Designing a minibinder for an antitoxin SocA-like Panacea domain protein

The target is a bacterial antitoxin SocA-like Panacea domain-containing protein.

Target sequence: MATVRDVATYLLVMQDEDAGERITNLKLQKLCYYAQGFNLALFGKPLFEERIEAWEHGPVVPMLYHSYKMHGWSGIPIPEHFDADALSPDERGVVDEVAEVYGQFSAWKLRDMTHAEPPWKDTERGEAISHHAMQAYFSQHIVPPPAAIS

Starting binder: LKEEFLEAAERLREVRDDNSIAASKEARRLRRRLVELLAEIAEEGSLSLEEAEEIREKLGEILREDPGAQISFGGEGADARRRFDEYLEALRRR

Modelled complex:
């Protein structure tokens, strides 16, 4: 089981310097949210245990948000260190594809997307977004493997 | 195109278990390339049934082994999968 800080650090280390944009605190929260949702859909268990709350501008992990709030609206620097064993290969695969698919959108586009999706939409502001809601929604957005394996 | 698909799939298997940042970045590129190649194979339509079945079997292996591919082929790659499935079904009817 990873921590949300491990997931966040990995996302920040993987930033594409050539894209010209750095991940902001707002975008980081959304990417961590999507990573949790897909992990629940794929494995039936959370990627990290830290709670995700439904804030005005979308899903937020409060502890992680406060860790990076000193950057305001600015991009977060690429971390100098990352523990290569912090994420398993399966966990890295999930986070990688979330970064590839969702990282192409601006933080504000991601916010708008989360506002239209049941997990945030159906959660009262300030309350935790349930794992059940995330699993149910994100299960509709994966291709399950052929039944030949466990 | 078939050879490129099979080669990319094998390379993905090799790099997904490597915990380095470089390997992770390569895995992301390979998943994107697999989606692109599958679409191109279906568009070109030049495979024998045996060759297309080989592609289908390899895709099944990837989906079983790599959770990232389940996301890739469930989102942007869903159209590529649909087109290939239709192509393969047409071959099976001949």
């Amino acid at each position: 089981m990873a921590t949300v800080r491990d997931v966040a650090t990995y996302l920040l280390v993987m930033q594409d310097e050539d894209a010209g944009e750095r991940i902001t605190n707002l975008k980081l929260q959304k990417l961590c949210y999507y990573a949790q949702g897909f992990n629940l859909a794929l494995f039936g268990k959370p990627l990290f245990e830290e709670r995700i709350e439904a804030w005005e501008h979308g899903p937020v992990v409060p502890m992680l948000y406060h860790s990076y709030k000193m950057h305001g609206w600015s991009g977060i620097p690429i971390p100098e260190h990352f523990d290569a064993d912090a994420l398993s290969p399966d966990e890295r695969g999930v986070v990688d594809e979330v970064a590839e698919v969702y990282g192409q959108f601006s933080a504000w586009k991601l916010r708008d997307m989360t506002h239209a999706e049941p997990p945030w939409k159906d959660t009262e502001r300030g309350e935790a977004i349930s794992h059940h809601a995330m699993q149910a929604y994100f299960s509709q957005h994966i291709v399950p493997p052929p039944a030949a394996i466990s | 195109l078939k050879e490129e698909f099979l080669e990319a799939a094998e390379r993905l298997r090799e790099v997904r278990d490597d915990n380095s940042i470089a390997a992770s970045k390569e895995a992301r590129r390979l998943r994107r390339r697999l989606v692109e190649l599958l679409a191109e194979i279906a568009e070109e339509g030049s495979l024998s049934l045996e060759e297309a079945e080989e592609i289908r079997e390899k895709l099944g292996e990837i989906l079983r082994e790599d959770p990232g591919a389940q996301i890739s082929f469930g989102g942007e790659g869903a159209d590529a999968r649909r087109r290939f499935d239709e192509y393969l079904e047409a071959l099976r009817r001949r």

All structures and binding effects described here are computed predictions, not measurements.

The first candidate makes the changes I71D and E76W. The binder's loop residue Ile71 rests against target Phe38, Leu42, Val94 and Glu97, while its Glu76, in helix 4, hydrogen-bonds to target Gln104. Predicted binding is much weaker, with no reliable pose, so the starting design remains the baseline. Putting a carboxylate among hydrophobic groups and beside a glutamate is probably costly, though Trp76 may share the blame.

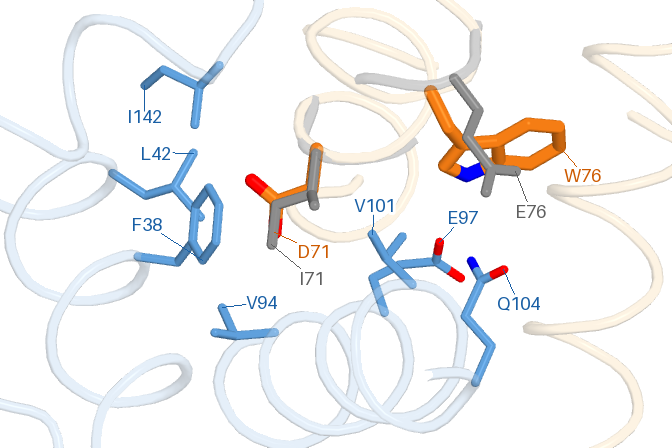
I71D and E76W laid onto the earlier pose near target Phe38, Leu42, Glu97 and Gln104, with old side chains gray, new ones orange and target residues blue. In every panel, a dashed line is a polar contact in that particular model; the discussion ignores those that don't recur across predictions.

Next come S24R and G60W. Ser24, in binder helix 2, hydrogen-bonds to target Tyr10 and touches Met14; Gly60, in helix 3, grazes target Pro146. This candidate scores below the baseline. Trp60 lies against Pro146, and Arg24 forms a salt bridge with target Asp96, but it gives up the Tyr10 bond and approaches target Arg92. Repulsion between the arginines may outweigh the gains.

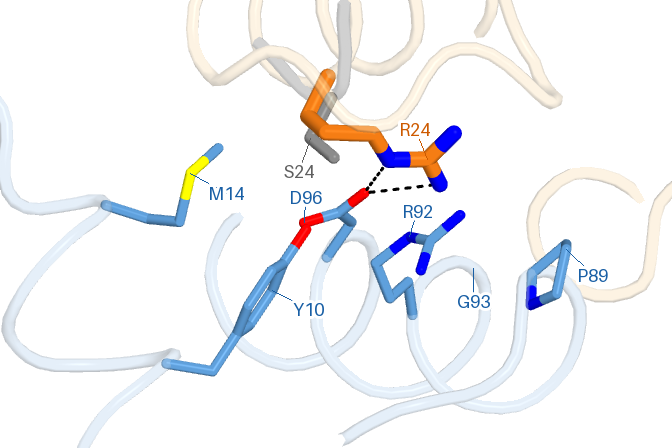
S24R beside target Tyr10, Met14, Arg92 and Asp96.

R16E and R28M replace two binder arginines. Arg16, in helix 1, pairs with target Asp90, while Arg28, in helix 2, leans on target Asp96 and pairs with Glu100. Predicted binding is essentially unchanged, and the baseline stays. Glu16 only brushes target Arg92, whereas Met28 contacts target Met14, Asp96 and Glu100. Either these salt bridges contribute little, or the methionine's packing and a new bond from binder Ser24 to Asp96 compensate.

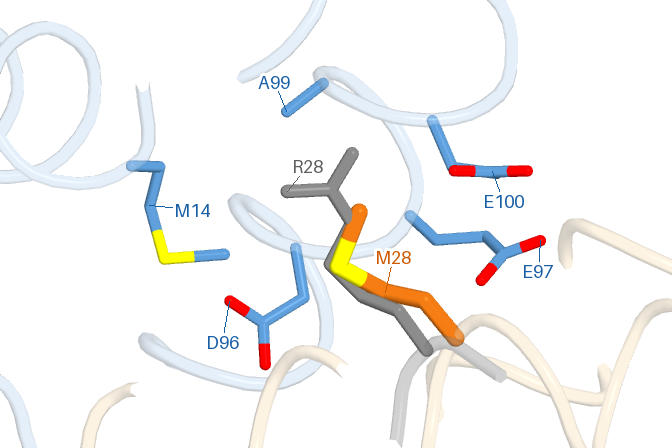
R28M among target Met14, Asp96 and Glu100.

Another candidate pairs R16Q with D18L, altering the partner of target Asp90 and a binder loop aspartate that has a backbone hydrogen bond with target Arg92. The pair is predicted to destabilize the complex greatly, and the binder's placement is uncertain. Since Arg16 was just replaced without net cost, suspicion falls on Leu18, though it is not tested alone.

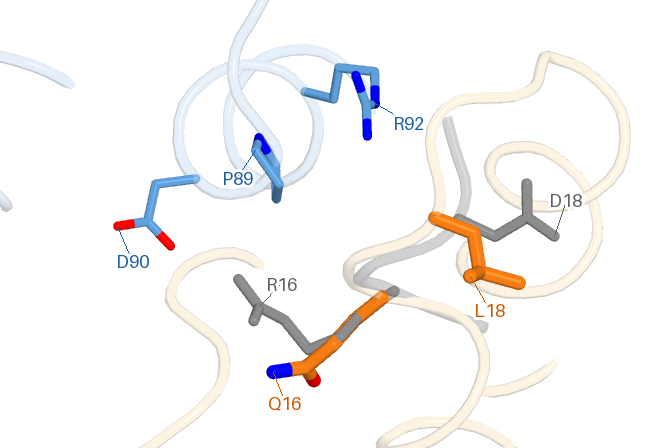
R16Q and D18L near target Pro89, Asp90 and Arg92.

With P67V and R81A, the binder replaces a loop proline that sits on target Phe43 and Asp90, and a helix 4 arginine that touches target Val143. The modelled interaction gets weaker, and no trustworthy pose emerges. Proline restricts the backbone, so valine may loosen the loop, while alanine may be too short to reach Val143.

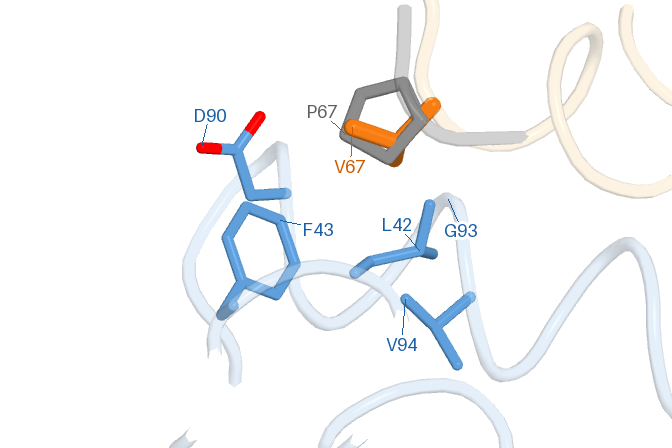
P67V next to target Leu42, Phe43 and Asp90.

R16A and S24I remove the binder's salt bridge to target Asp90 and the hydroxyl that bonds to target Tyr10. The candidate scores far below the baseline and lacks a dependable pose. Branched isoleucine may fit poorly where a small serine sits, but its effect cannot be separated from that of Ala16.

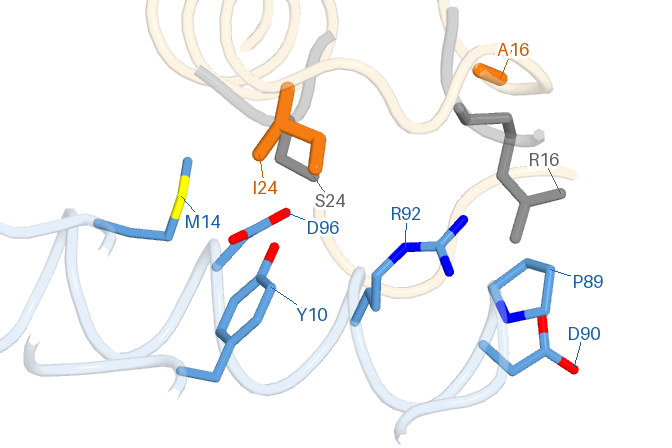
S24I and R16A near target Tyr10, Met14 and Asp90.

R16L and I71F again replace the partner of target Asp90, and enlarge the binder side chain lying against target Phe38, Leu42 and Val94. This binder is predicted to bind more weakly, in a position that remains unresolved. A rigid aromatic ring may not suit the space that isoleucine fills, although Leu16 could also be responsible.

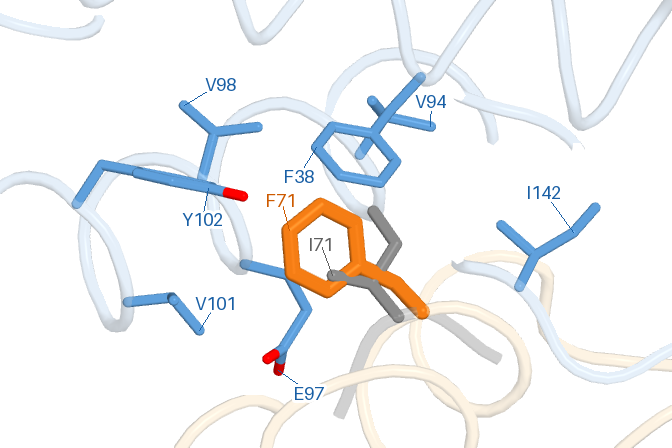
I71F among target Phe38, Val94, Glu97 and Ile142.

The next changes are N19R and R28E. Binder Asn19, in a loop, touches target Ala84 and hydrogen-bonds to Asp85; binder Arg28 faces target Asp96 and Glu100. Predicted binding is weaker, and the pose is doubtful. Neutral methionine appeared tolerable at position 28, but glutamate would plausibly be repelled by these acidic neighbours. Losing the asparagine's bond may add to the cost.

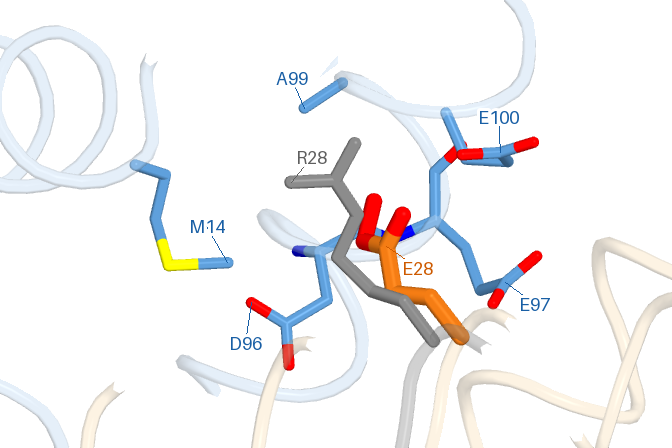
R28E facing target Asp96, Glu97 and Glu100.

D18F and P67R change the binder aspartate beside target Arg92 and the proline on target Phe43 and Asp90. They are predicted to destabilize the complex, leaving no convincing pose. Both positions have now fared poorly with different replacements, which hints that these residues shape their loops, though neither is isolated.

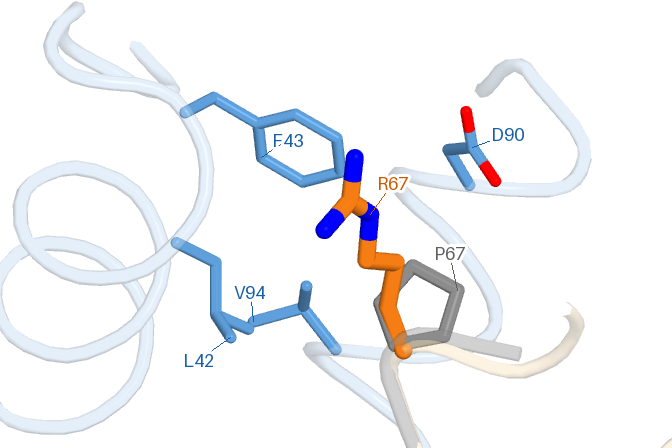
P67R near target Leu42, Phe43 and Asp90.

A69S and S72V both fall in the binder loop after helix 3. Ala69 has no lasting target contact, and Ser72 hydrogen-bonds to target Glu97. The modelled interaction gets stronger, and both changes enter the baseline. Ser69 still makes no steady contact, while Val72 trades the hydrogen bond for packing against Glu97. Valine may cover that surface better or favor an extended loop, although the serine could also influence loop shape.

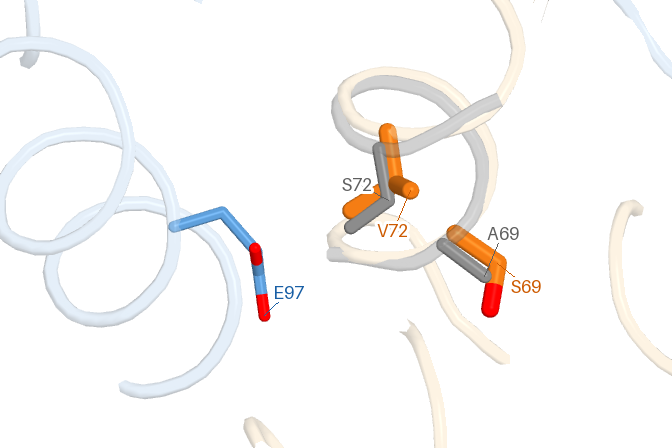
S72V and A69S with target Glu97.

The following candidate carries F73E and A78P. Binder Phe73, in the same loop, only skims target Val143, and Ala78, in helix 4, has no regular contact. Predicted binding is much stronger, so this becomes the baseline. The pose shifts: Glu73 bonds to target His141 both backbone to backbone and through a further hydrogen bond, and Glu73 and Pro78 each touch target Val143. Binder Arg28 now pairs with target Asp96 instead of Glu100. Closer pairing with the target's C-terminal loop probably explains the gain, which belongs to the two changes jointly.

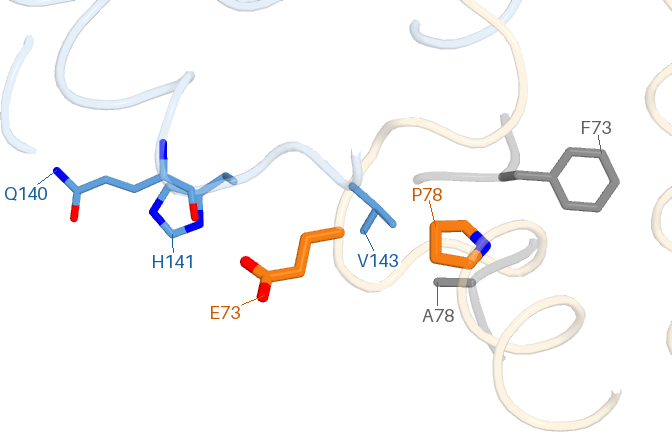
F73E and A78P near target Gln140, His141 and Val143, with the old binder laid onto the new pose.

R28H and R81W are made on this new baseline, where binder Arg28 contacts target Met14 and Asp96, and binder Arg81 hydrogen-bonds to the backbone of target Pro144. The candidate scores far below the baseline. His28 bonds to target Glu97 and touches Glu100, Trp81 rests on target Val143, and binder Ile71 loses its backbone bond with Glu97. The rings apparently cannot replace the long polar reach of the arginines in this pose.

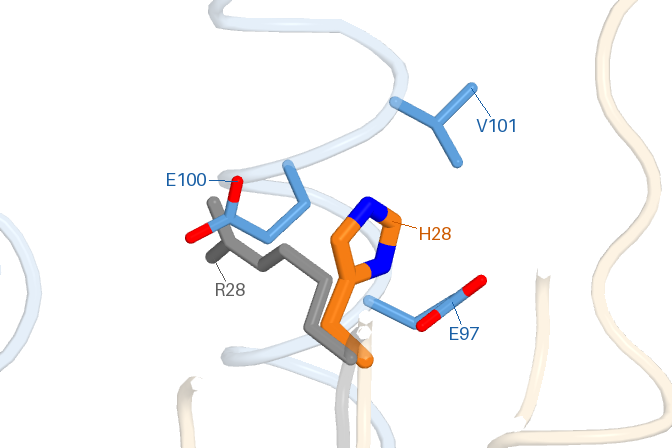
R28H near target Glu97, Glu100 and Val101, with the old binder laid onto the new pose.

Q70E and I71L alter adjacent binder loop residues, each with a backbone hydrogen bond to target Glu97. Ile71 also contacts target Phe38 and pairs backbone to backbone with Val143. The modelled interaction gets much weaker, and the binder cannot be placed with confidence. Glu70 would bring negative charge near Glu97, and leucine's different branching may disturb the fit.

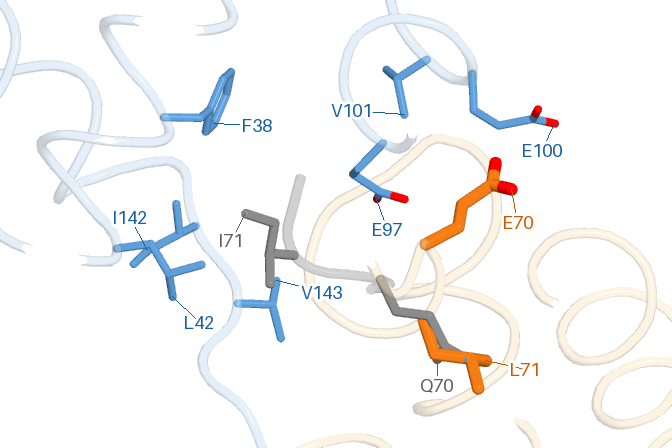
I71L and Q70E laid onto the earlier pose near target Phe38, Glu97 and Val143.

Now consider G68Y with E73N. Binder Gly68 lies lightly against target Leu42, Gly93, Val94 and Glu97, and binder Glu73 bonds to target His141. This candidate is predicted to bind far more weakly. Tyr68 makes broad contact with target Leu42, Phe43 and Val94 and bonds to Asp90, but binder Pro67 loses its hold on Phe43 and Asp90. Asn73 keeps the backbone pairing with His141 without the additional hydrogen bond. The tyrosine seems to displace its neighbour, a reminder that new contacts can cost existing ones.

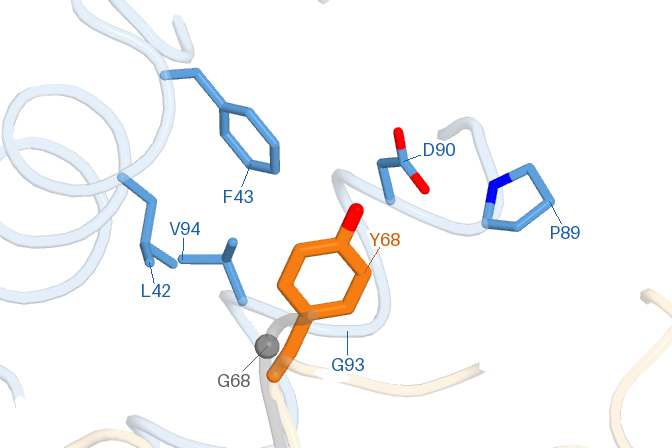
G68Y against target Leu42, Phe43, Asp90 and Val94.

E14A, D17A, E36S and E54V remove acidic residues from binder helices 1 to 3. Only Asp17 reaches the target, just brushing Pro89. The set is predicted to stabilize the complex and is carried into the baseline. None of the new side chains holds a target contact, though binder Arg32 gains packing on target Glu100, and binder Arg56 on target Ile149. Direct contacts do not explain the gain well; less negative charge may suit this acidic target surface.

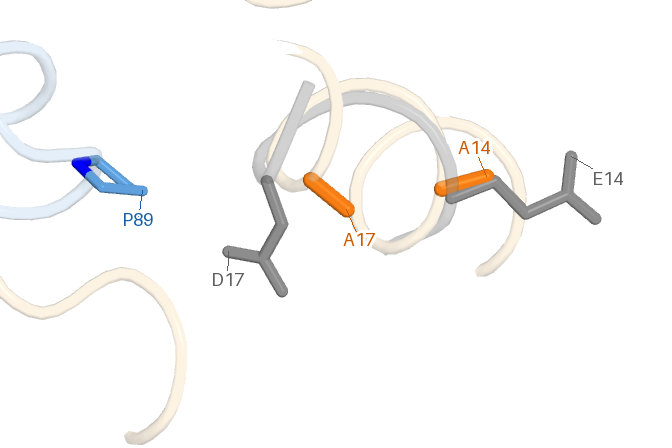
D17A and E14A with target Pro89.

Another candidate combines N19I, K25F, G68A and R81I. Binder Asn19 hydrogen-bonds with target Ala84, Asp85 and Arg92, and Lys25, in helix 2, lies on target Met14. Binder Gly68 sits close to target Leu42 and Val94, and Arg81 bonds to the target backbone at Val143 and Pro144. Predicted binding is much weaker, without a credible pose. Isoleucines cannot make side-chain hydrogen bonds, and even alanine might crowd the loop, but no single cause can be assigned.

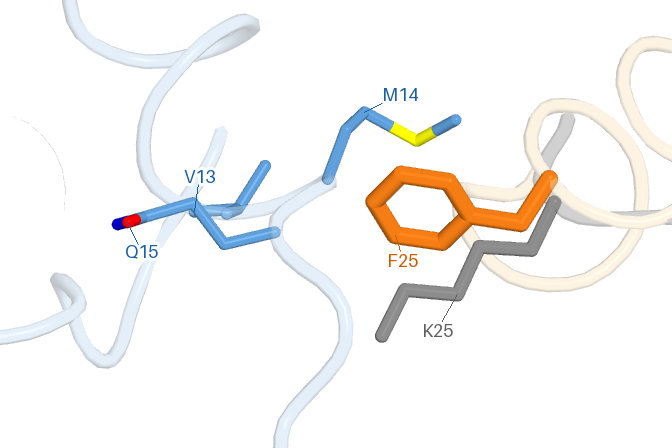
K25F laid onto the earlier pose beside target Val13, Met14 and Gln15.

R16A, I21L, K25M and E57M span binder helices 1 to 3. Arg16 engages target Pro89 and Asp90, Ile21 nestles among target Tyr10, Val13, Met14 and Phe82, Lys25 touches Met14, and Glu57 touches target Ile149. The result scores far below the baseline, and its pose is unreliable. Reshaping the packing around Met14 may contribute, as may losing Arg16, whose contacts have grown since the start.

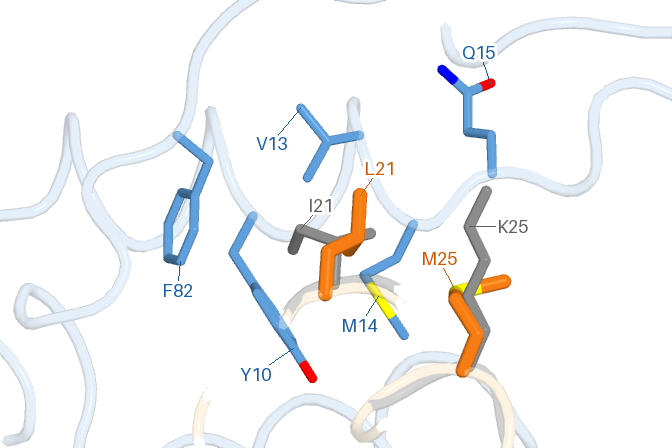
I21L and K25M laid onto the earlier pose near target Tyr10, Val13, Met14 and Phe82.

The best design overall carries A69S, S72V, F73E, A78P, E14A, D17A, E36S and E54V. It is predicted to bind far more tightly than the starting binder, with a confidently modelled interface.

Final binder: LKEEFLEAAERLRAVRADNSIAASKEARRLRRRLVSLLAEIAEEGSLSLEEAEVIREKLGEILREDPGSQIVEGGEGPDARRRFDEYLEALRRR

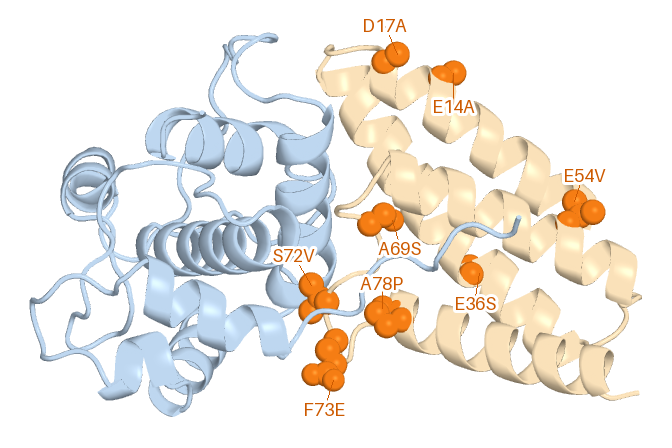
The final complex, with the target pale blue, the binder pale orange and side chains that differ from the start as orange spheres.

The predictions favor a binder that covers two hydrophobic patches with modestly sized side chains. Binder Ile21 fills the patch at target Tyr10, Val13, Met14 and Phe82, with small Ser24 alongside. Binder Ile71 and Val72 cover the patch around target Phe38, Leu42 and Val101, while Pro67 sits on target Phe43 and Gly68 stays compact. This loop also bonds through its backbone to target Glu97, His141 and Val143, supported by binder Glu73 at His141, Pro78 on Val143 and Arg81 at the Val143 and Pro144 backbone.

Around these patches, the predictions favor polar Asn19 at target Asp85, arginines at binder positions 16, 28, 31 and 32 facing target Asp90, Asp96 and Glu100, and fewer acidic residues elsewhere, although not every salt bridge appears essential. They disfavor acids at binder positions 28, 70 and 71, arginine at position 24 near target Arg92, and bulky replacements at 67, 68 and 71. Because every candidate combines changes, these preferences for individual positions remain inferences.